Interviewer: This site mixes nonpolar side chains, which favor burial, with charged and amide groups, which are costly to pull out of water without a partner. A binder has to suit both. The target is a DUF488 family protein from Gammaproteobacteria.

Its sequence is: MSINKVTLQRVYDVEPPYQANTFLVDRLWPRGISKARLEGVVWLKEVAPDNALRQWFHQHLDWPEFVIRYRAQLNNSTAWEPLLAVLKQQPITLLYGSRDEQNNQAVVLRDFLLSKL

The starting minibinder, 73 residues long, is: DLAEEIVAEMSKRELDAWIKMLADGFELEPEDFEKMSEEEVERFIERVRRKYAPSFARIAKLALRRWLEYKRQ

The predicted pose of the binder on its target:
């Protein structure tokens, strides 16, 4: 595995053991997933879209605008910096719960982190 | 050592953020680490080793020790 690689996996589609440097980037703990199932995974809820943005997107379903707002949230936060510090030297894996594998917050976060390299 | 490289490349801002993340994972505040004796730090690192992968726990150990050195200047 080369450096600067970010792998995205849907949390419901994977089982332990996980690769080193695996982070759950959902704000809320995924329904139906036990703590034991995610042993070793770092839950980094502060990097996920905040509750206001989540509620806004639920009402508007405007993906391009979500991307703009979520990147603005990230730009005003340091919560992503631990991920970047590791990513500079090691691959990381981001777990997400959304059923939409193309339009989810982990995709936006990956692209954001890559832009910071 | 890869963990050493990761920690050595952290800016002060990145180190602060990393320690905040570490504290949050154990329902602590960064200030709680400042009050720890050397023995308490070692016991905490054992908690980290039990919760996370060995490579991640080594990063956490090095980051915490560097952060404490910085805070105690």
């Amino acid at each position: 595995m080369s450096i600067n690689k970010v792998t995205l996996q849907r949390v419901y589609d994977v089982e332990p053991p996980y690769q080193a440097n695996t982070f759950l980037v959902d704000r809320l703990w995924p329904r139906g997933i036990s703590k034991a199932r995610l042993e070793g995974v770092v839950w980094l809820k502060e990097v996920a879209p905040d509750n206001a943005l989540r509620q806004w997107f639920h009402q508007h379903l405007d993906w391009p605008e979500f991307v703009i707002r979520y990147r603005a949230q990230l730009n005003n936060s340091t919560a992503w910096e631990p991920l970047l510090a590791v990513l500079k030297q090691q691959p990381i894996t981001l777990l997400y719960g959304s059923r939409d594998e193309q339009n989810n917050q982990a995709v936006v976060l990956r692209d954001f982190l890559l832009s910071k390299l | 050592d890869l963990a050493e490289e990761i920690v050595a490349e952290m800016s002060k801002r990145e180190l602060d953020a990393w320690i905040k993340m570490l504290a949050d994972g154990f329902e602590l505040e960064p200030e709680d680490f400042e009050k720890m004796s050397e023995e308490e730090v070692e016991r905490f690192i054992e908690r980290v080793r039990r919760k996370y992968a060995p490579s991640f726990a080594r990063i956490a150990k090095l980051a915490l020790r560097r952060w404490l050195e910085y805070k105690r200047q």

How do they meet?

Designer: Every structure and outcome here is a computed prediction, with no assay behind it. The binder's first two helices lie against the target's stretch from E81 to Q90, with the second also reaching target L44. Binder Y52 and F56 meet V42 in a target loop. Each variant is built on the best design so far, the parent, and compared with it.

Interviewer: Binder L2, in helix 1, rests against target Q90. Tell me whether L2V affects predicted binding.

Designer: It seems to: binding is predicted to improve, and V2 is carried forward. Valine touches the same Q90, so the contacts don't explain the gain.

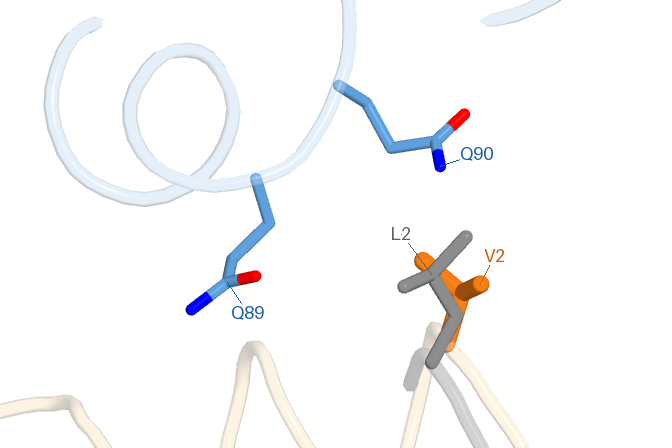
L2V beside target Q89 and Q90, with the old side chain gray, the new one orange and target residues blue. In every panel, a dashed line is a polar contact in that particular model; the description keeps to bonds found in a majority of the models.

Interviewer: In binder helix 2, A17 touches target P82, and M21 touches target L44 and P82. V2 meets target Q90. True or false: V2Q+A17I+M21W would be expected to favor binding.

Designer: False; it is predicted to disfavor binding strongly, and the parent stays. No reliable bound arrangement emerges. Larger side chains at 17 and 21 may crowd the target's proline, but no substitution can be blamed individually.

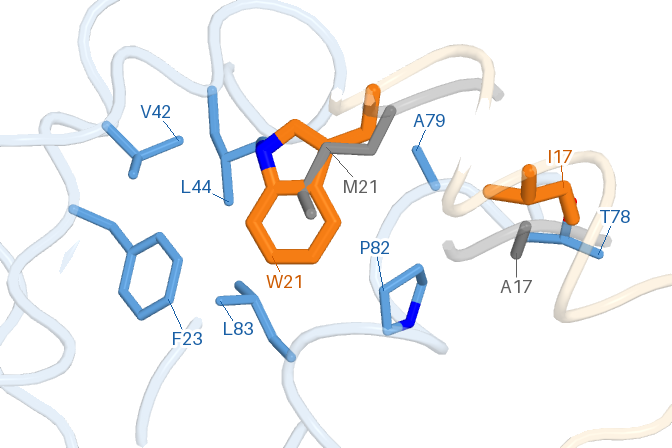
M21W and A17I with target F23, V42, L44, T78, A79, P82 and L83.

Interviewer: I'm thinking about Y52R, where a tyrosine in a binder loop leans on target V42. Worth it?

Designer: Probably not; binding is predicted to fall, so Y52 remains. The variant's position on the target is uncertain. A flexible, charged arginine plausibly covers valine less well than an aromatic ring does.

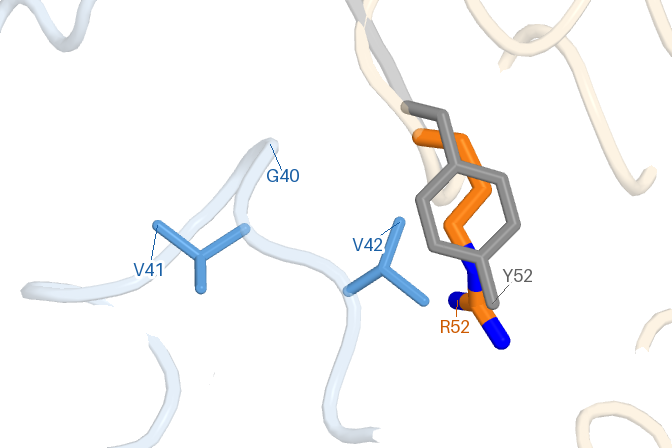
Y52R with target G40, V41 and V42.

Interviewer: Binder E9, in helix 1, only grazes target Q89. What happens to predicted affinity with E9S?

Designer: Computed affinity holds about steady, and the parent keeps E9. Serine also just brushes Q89, which suggests that neither glutamate's length nor its charge matters much in this parent.

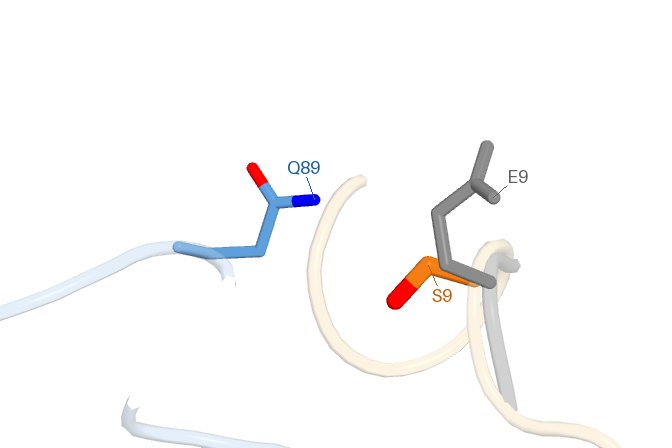
E9S beside target Q89.

Interviewer: Binder R58, in helix 5, has no consistent contact with the target. Does R58E leave predicted binding intact?

Designer: Yes, and an improvement is expected, so E58 joins the parent. Glutamate makes no lasting contact either. The charge reversal might act through longer-range electrostatics or the binder's own fold, but the interface offers no direct explanation.

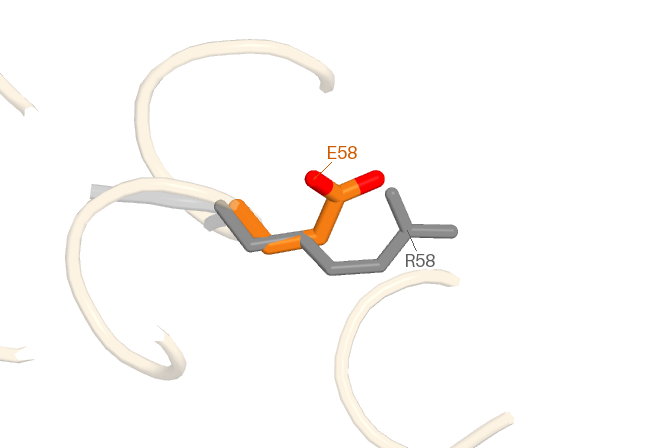
R58E, with no target residue close enough to be drawn.

Interviewer: Binder A17 and W18 both touch target P82, while F56, in helix 5, sits against target F23 and V42. Tell me whether A17Y+W18M+F56V affects modelled binding.

Designer: It seems to: predicted binding weakens greatly, and the variant is dropped. It has no dependable placement on the target. Tyrosine adds bulk at 17 while the other substitutions remove aromatic surface, so crowding, lost packing or both could be responsible.

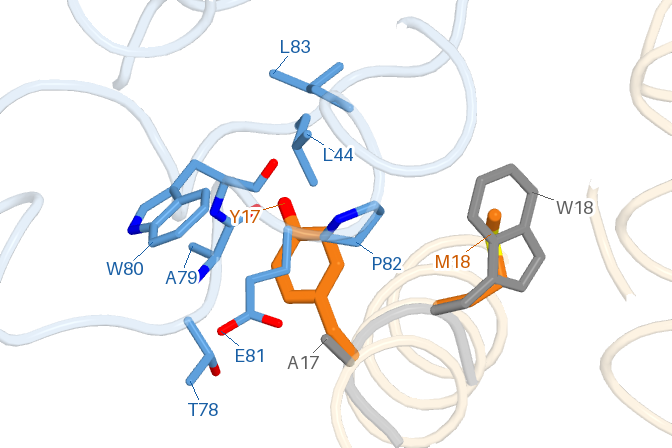
A17Y and W18M, laid onto the parent's pose, with target residues including L44, T78, E81 and P82.

Interviewer: Binder G25, in helix 2, makes no regular contact with the target. True or false: relative to the parent, G25Q would favor predicted binding.

Designer: True, a gain is predicted, and this becomes the parent. Glutamine lies against target V42 and hydrogen-bonds to the backbone of target W43. Elsewhere, binder R13 and E14 lose their packing against target T78 and E81, respectively, and binder K51 loses a backbone hydrogen bond with target G40. The new reach to the loop apparently outweighs that, and replacing glycine may also steady the helix.

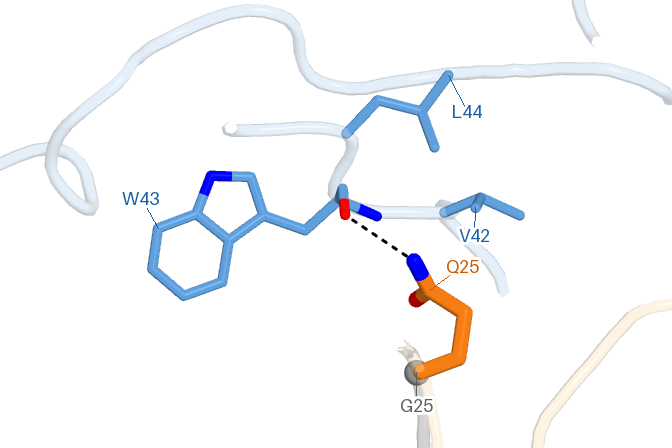
G25Q with target V42, W43 and L44.

Interviewer: I'm considering V2E, at the binder valine that touches target Q90. Is it worthwhile?

Designer: Probably not; weaker binding is expected, and V2 stays. Glutamate still meets Q90, and binder I6 gains contact with it too, so lost packing doesn't explain the drop. Perhaps a charge there is costly to shield from water.

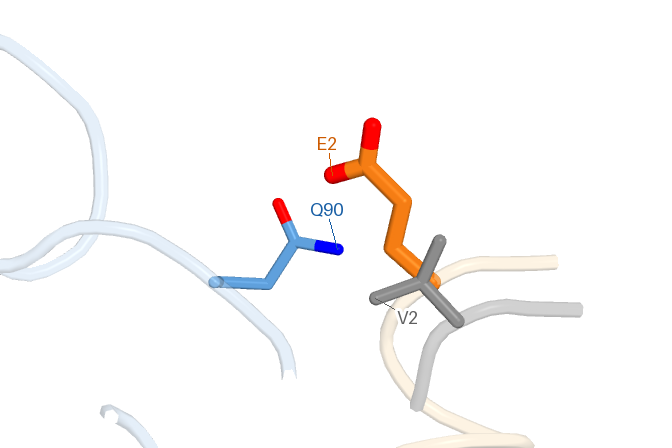
V2E beside target Q90.

Interviewer: Binder E5, in helix 1, scarcely reaches target Q89. What happens to computed affinity when E5K is introduced?

Designer: Predicted affinity rises, and K5 is kept. Lysine now lies against Q89, probably helped by its longer side chain. Since R58E shifts charge the opposite way and is also favored, net charge alone is an unlikely explanation.

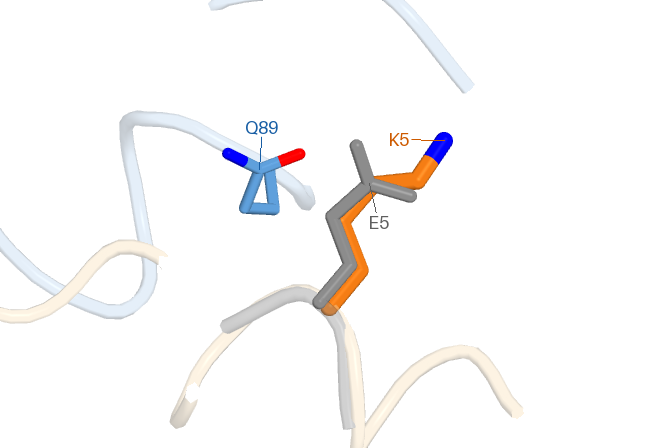
E5K beside target Q89.

Interviewer: In this parent, binder A17 nestles against target E81 and P82. Does A17K leave modelled binding intact?

Designer: No, it is predicted to impair binding severely, so alanine remains. Lysine contacts target T78 instead, with no salt bridge to E81. Binder R13 stops packing against target E81, and binder E14 leaves target A85. E14 also moves away from the like charge of E81, and binder Y52 gains target V41, but these evidently don't compensate. My inference is that a long side chain at 17 disturbs the seating of helix 2.

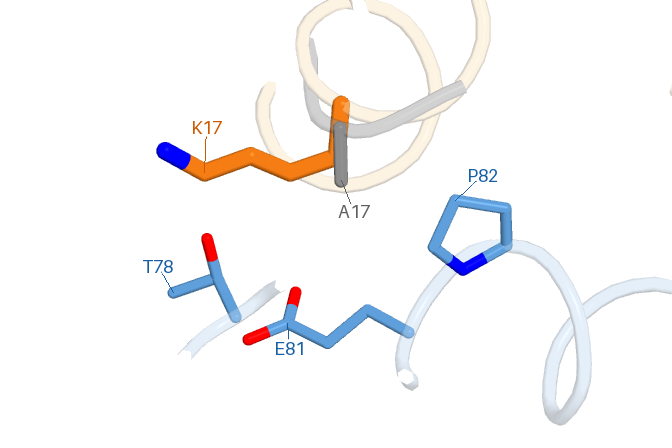
A17K with target T78, E81 and P82.

Interviewer: In the binder's loops, M10 touches target A85 and A53 skims target G40. D32, in helix 3, has no stable target contact. Tell me whether M10L+D32E+A53P changes predicted binding.

Designer: It appears to: computed binding improves, and all three are carried forward. P53 fits against target G40 and V42, L10 only grazes A85, and E32 stays out of the interface. Binder I6 and W18 pick up target A85, and binder E9 hydrogen-bonds to target Q89. Meanwhile, binder R13, E14 and A17 lose packing against target E81, A85 and P82, respectively. Proline may stiffen its loop while adding nonpolar contact, but the gain belongs to the set.

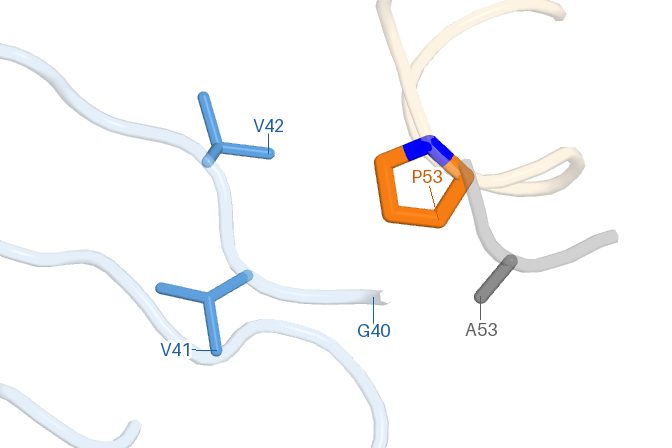
A53P with target G40, V41 and V42.

Interviewer: Binder M21 still spans target L44 and P82. True or false: M21N would be predicted to favor binding.

Designer: False; a large loss is expected, and M21 stays. The variant can't be placed on the target with confidence. Asparagine is shorter and polar, so it likely fails to cover the nonpolar surface that methionine reaches.

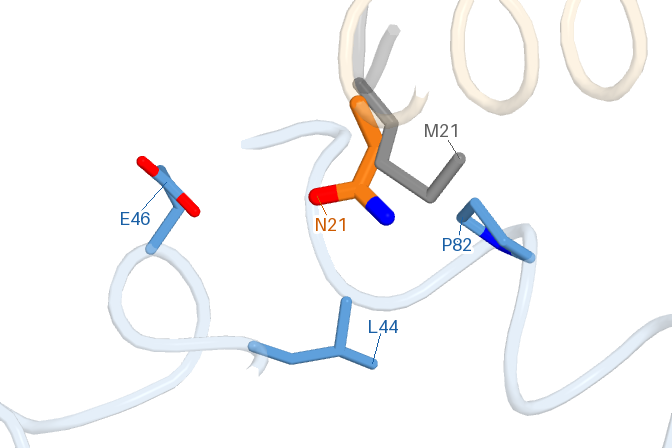
M21N with target L44, E46 and P82.

Interviewer: Binder A17 now touches target E81, and Q25 hydrogen-bonds to target E46 and the W43 backbone. Binder I59, in helix 5, brushes target V86. Is A17T+Q25E+I59V worth making?

Designer: Probably not; binding is predicted to fall sharply, and the parent stands. T17 meets target T78 and P82, while V59 has no lasting contact. E25 touches target V42 and keeps the W43 bond, but loses the one to E46. Binder W18 gives up target A85 and V86, and binder D24 gives up E46, although binder K51 and Y52 gain contact with target G40. Repulsion between E25 and target E46 is plausible, but can't be separated from the other substitutions.

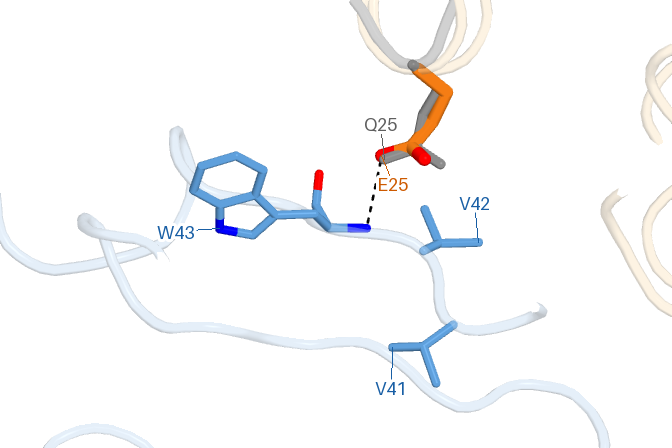
Q25E, with the parent laid onto the variant's pose, beside target V41, V42 and W43.

Interviewer: Binder I6 lies against target A85 and Q89, M21 against target L44 and P82, and F56 against target F23 and V42. What happens to expected affinity with I6H+M21W+F56L?

Designer: Modelled affinity falls steeply, so none is kept. No convincing complex is predicted, perhaps because several nonpolar contacts are reshaped at once. Both variants containing M21W fare badly, which casts suspicion on tryptophan there, though neither isolates it.

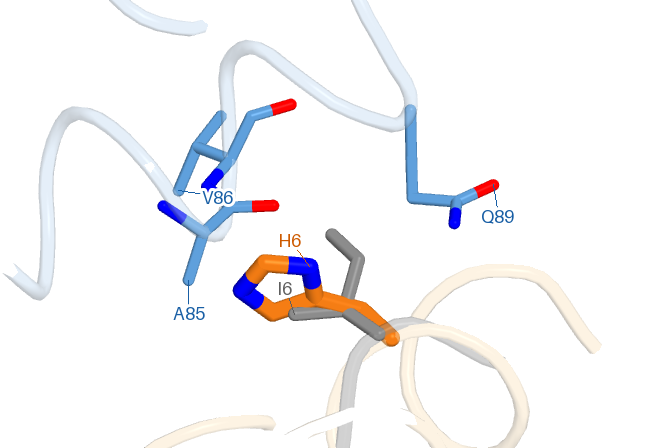
I6H, laid onto the parent's pose, with target A85, V86 and Q89.

Interviewer: Binder Q25 has those hydrogen bonds to target E46 and the W43 backbone. Does Q25Y leave predicted binding intact?

Designer: No, computed binding is much weaker, and Q25 is retained. Tyrosine makes only glancing contact with W43 and neither hydrogen bond. Its rigid ring probably can't put a polar group where glutamine puts its amide.

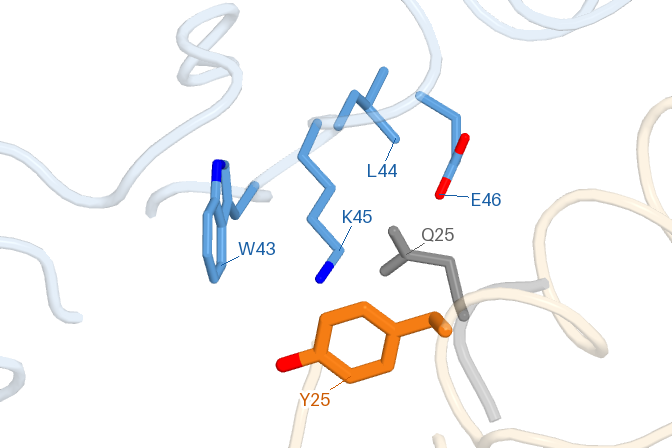
Q25Y with target W43, L44, K45 and E46.

Interviewer: Binder F56 rests on target F23 and V42. Tell me whether F56Y affects the binding prediction.

Designer: It seems to: binding is predicted to weaken greatly, so F56 stays. Tyrosine touches the same residues, and binder A17 gains target T78. However, binder W18 loses target A85, D24 loses target E46, and Q25 loses its bond to the target's W43 backbone. The added hydroxyl may be hard to accommodate in this nonpolar spot, shifting the binder enough to disturb other contacts.

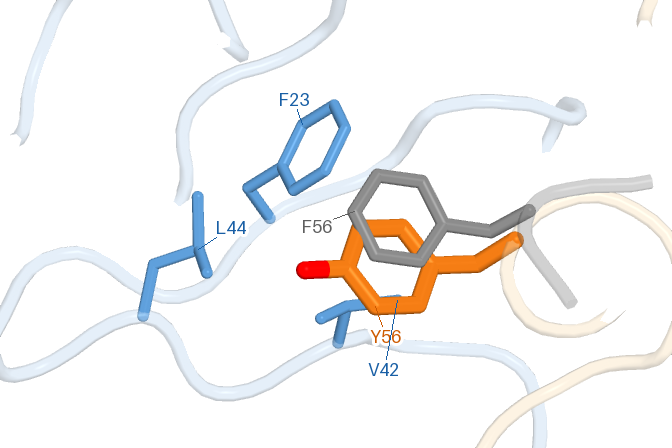
F56Y with target F23, V42 and L44.

Interviewer: Which design comes out best overall?

Designer: The one carrying L2V+E5K+M10L+G25Q+D32E+A53P+R58E. It is predicted to bind far better than the starting design, and its interface is modelled with confidence.

Its sequence is: DVAEKIVAELSKRELDAWIKMLADQFELEPEEFEKMSEEEVERFIERVRRKYPPSFAEIAKLALRRWLEYKRQ

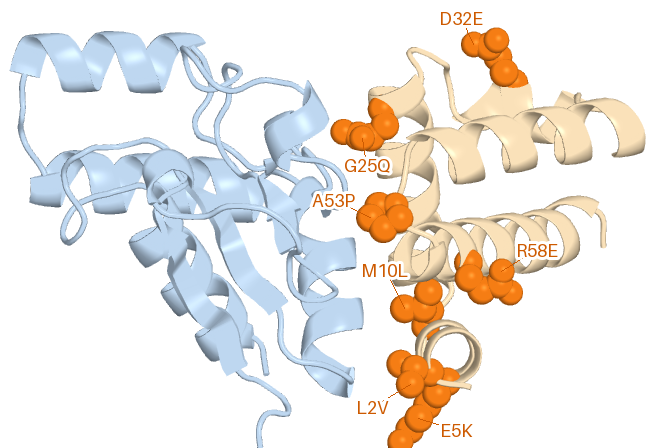
The whole final complex, with the target pale blue, the binder pale orange and side chains that differ from the start as orange spheres.

Interviewer: So what does this target want from a binder?

Designer: The predictions favor a closely fitted nonpolar center. Binder W18 covers target P82, A85 and V86, M21 spans target L44 and P82, and F56 meets target F23 and V42. Binder Y52 and P53 add ring surfaces against that same valine. Single substitutions support methionine at 21, tyrosine at 52 and phenylalanine at 56, whereas the case for W18 and P53 rests on contacts and combined changes.

Around that center, they favor a small alanine at binder position 17 and a neutral glutamine at 25 that can hydrogen-bond to target E46 and the W43 backbone. Along helix 1, they favor valine at 2 by target Q90 and lysine at 5 by target Q89, with I6 packed alongside. Binder R13 and E14 form salt bridges with target E81 and K88, respectively, though no variant tests them. Glutamate is preferred to arginine at 58 for reasons the contacts don't reveal.

In the binder, the predictions argue against glutamate at 2, a long charged side chain at 17, a short polar one at 21, a bulky ring at 25, arginine at 52 and even an added hydroxyl at 56.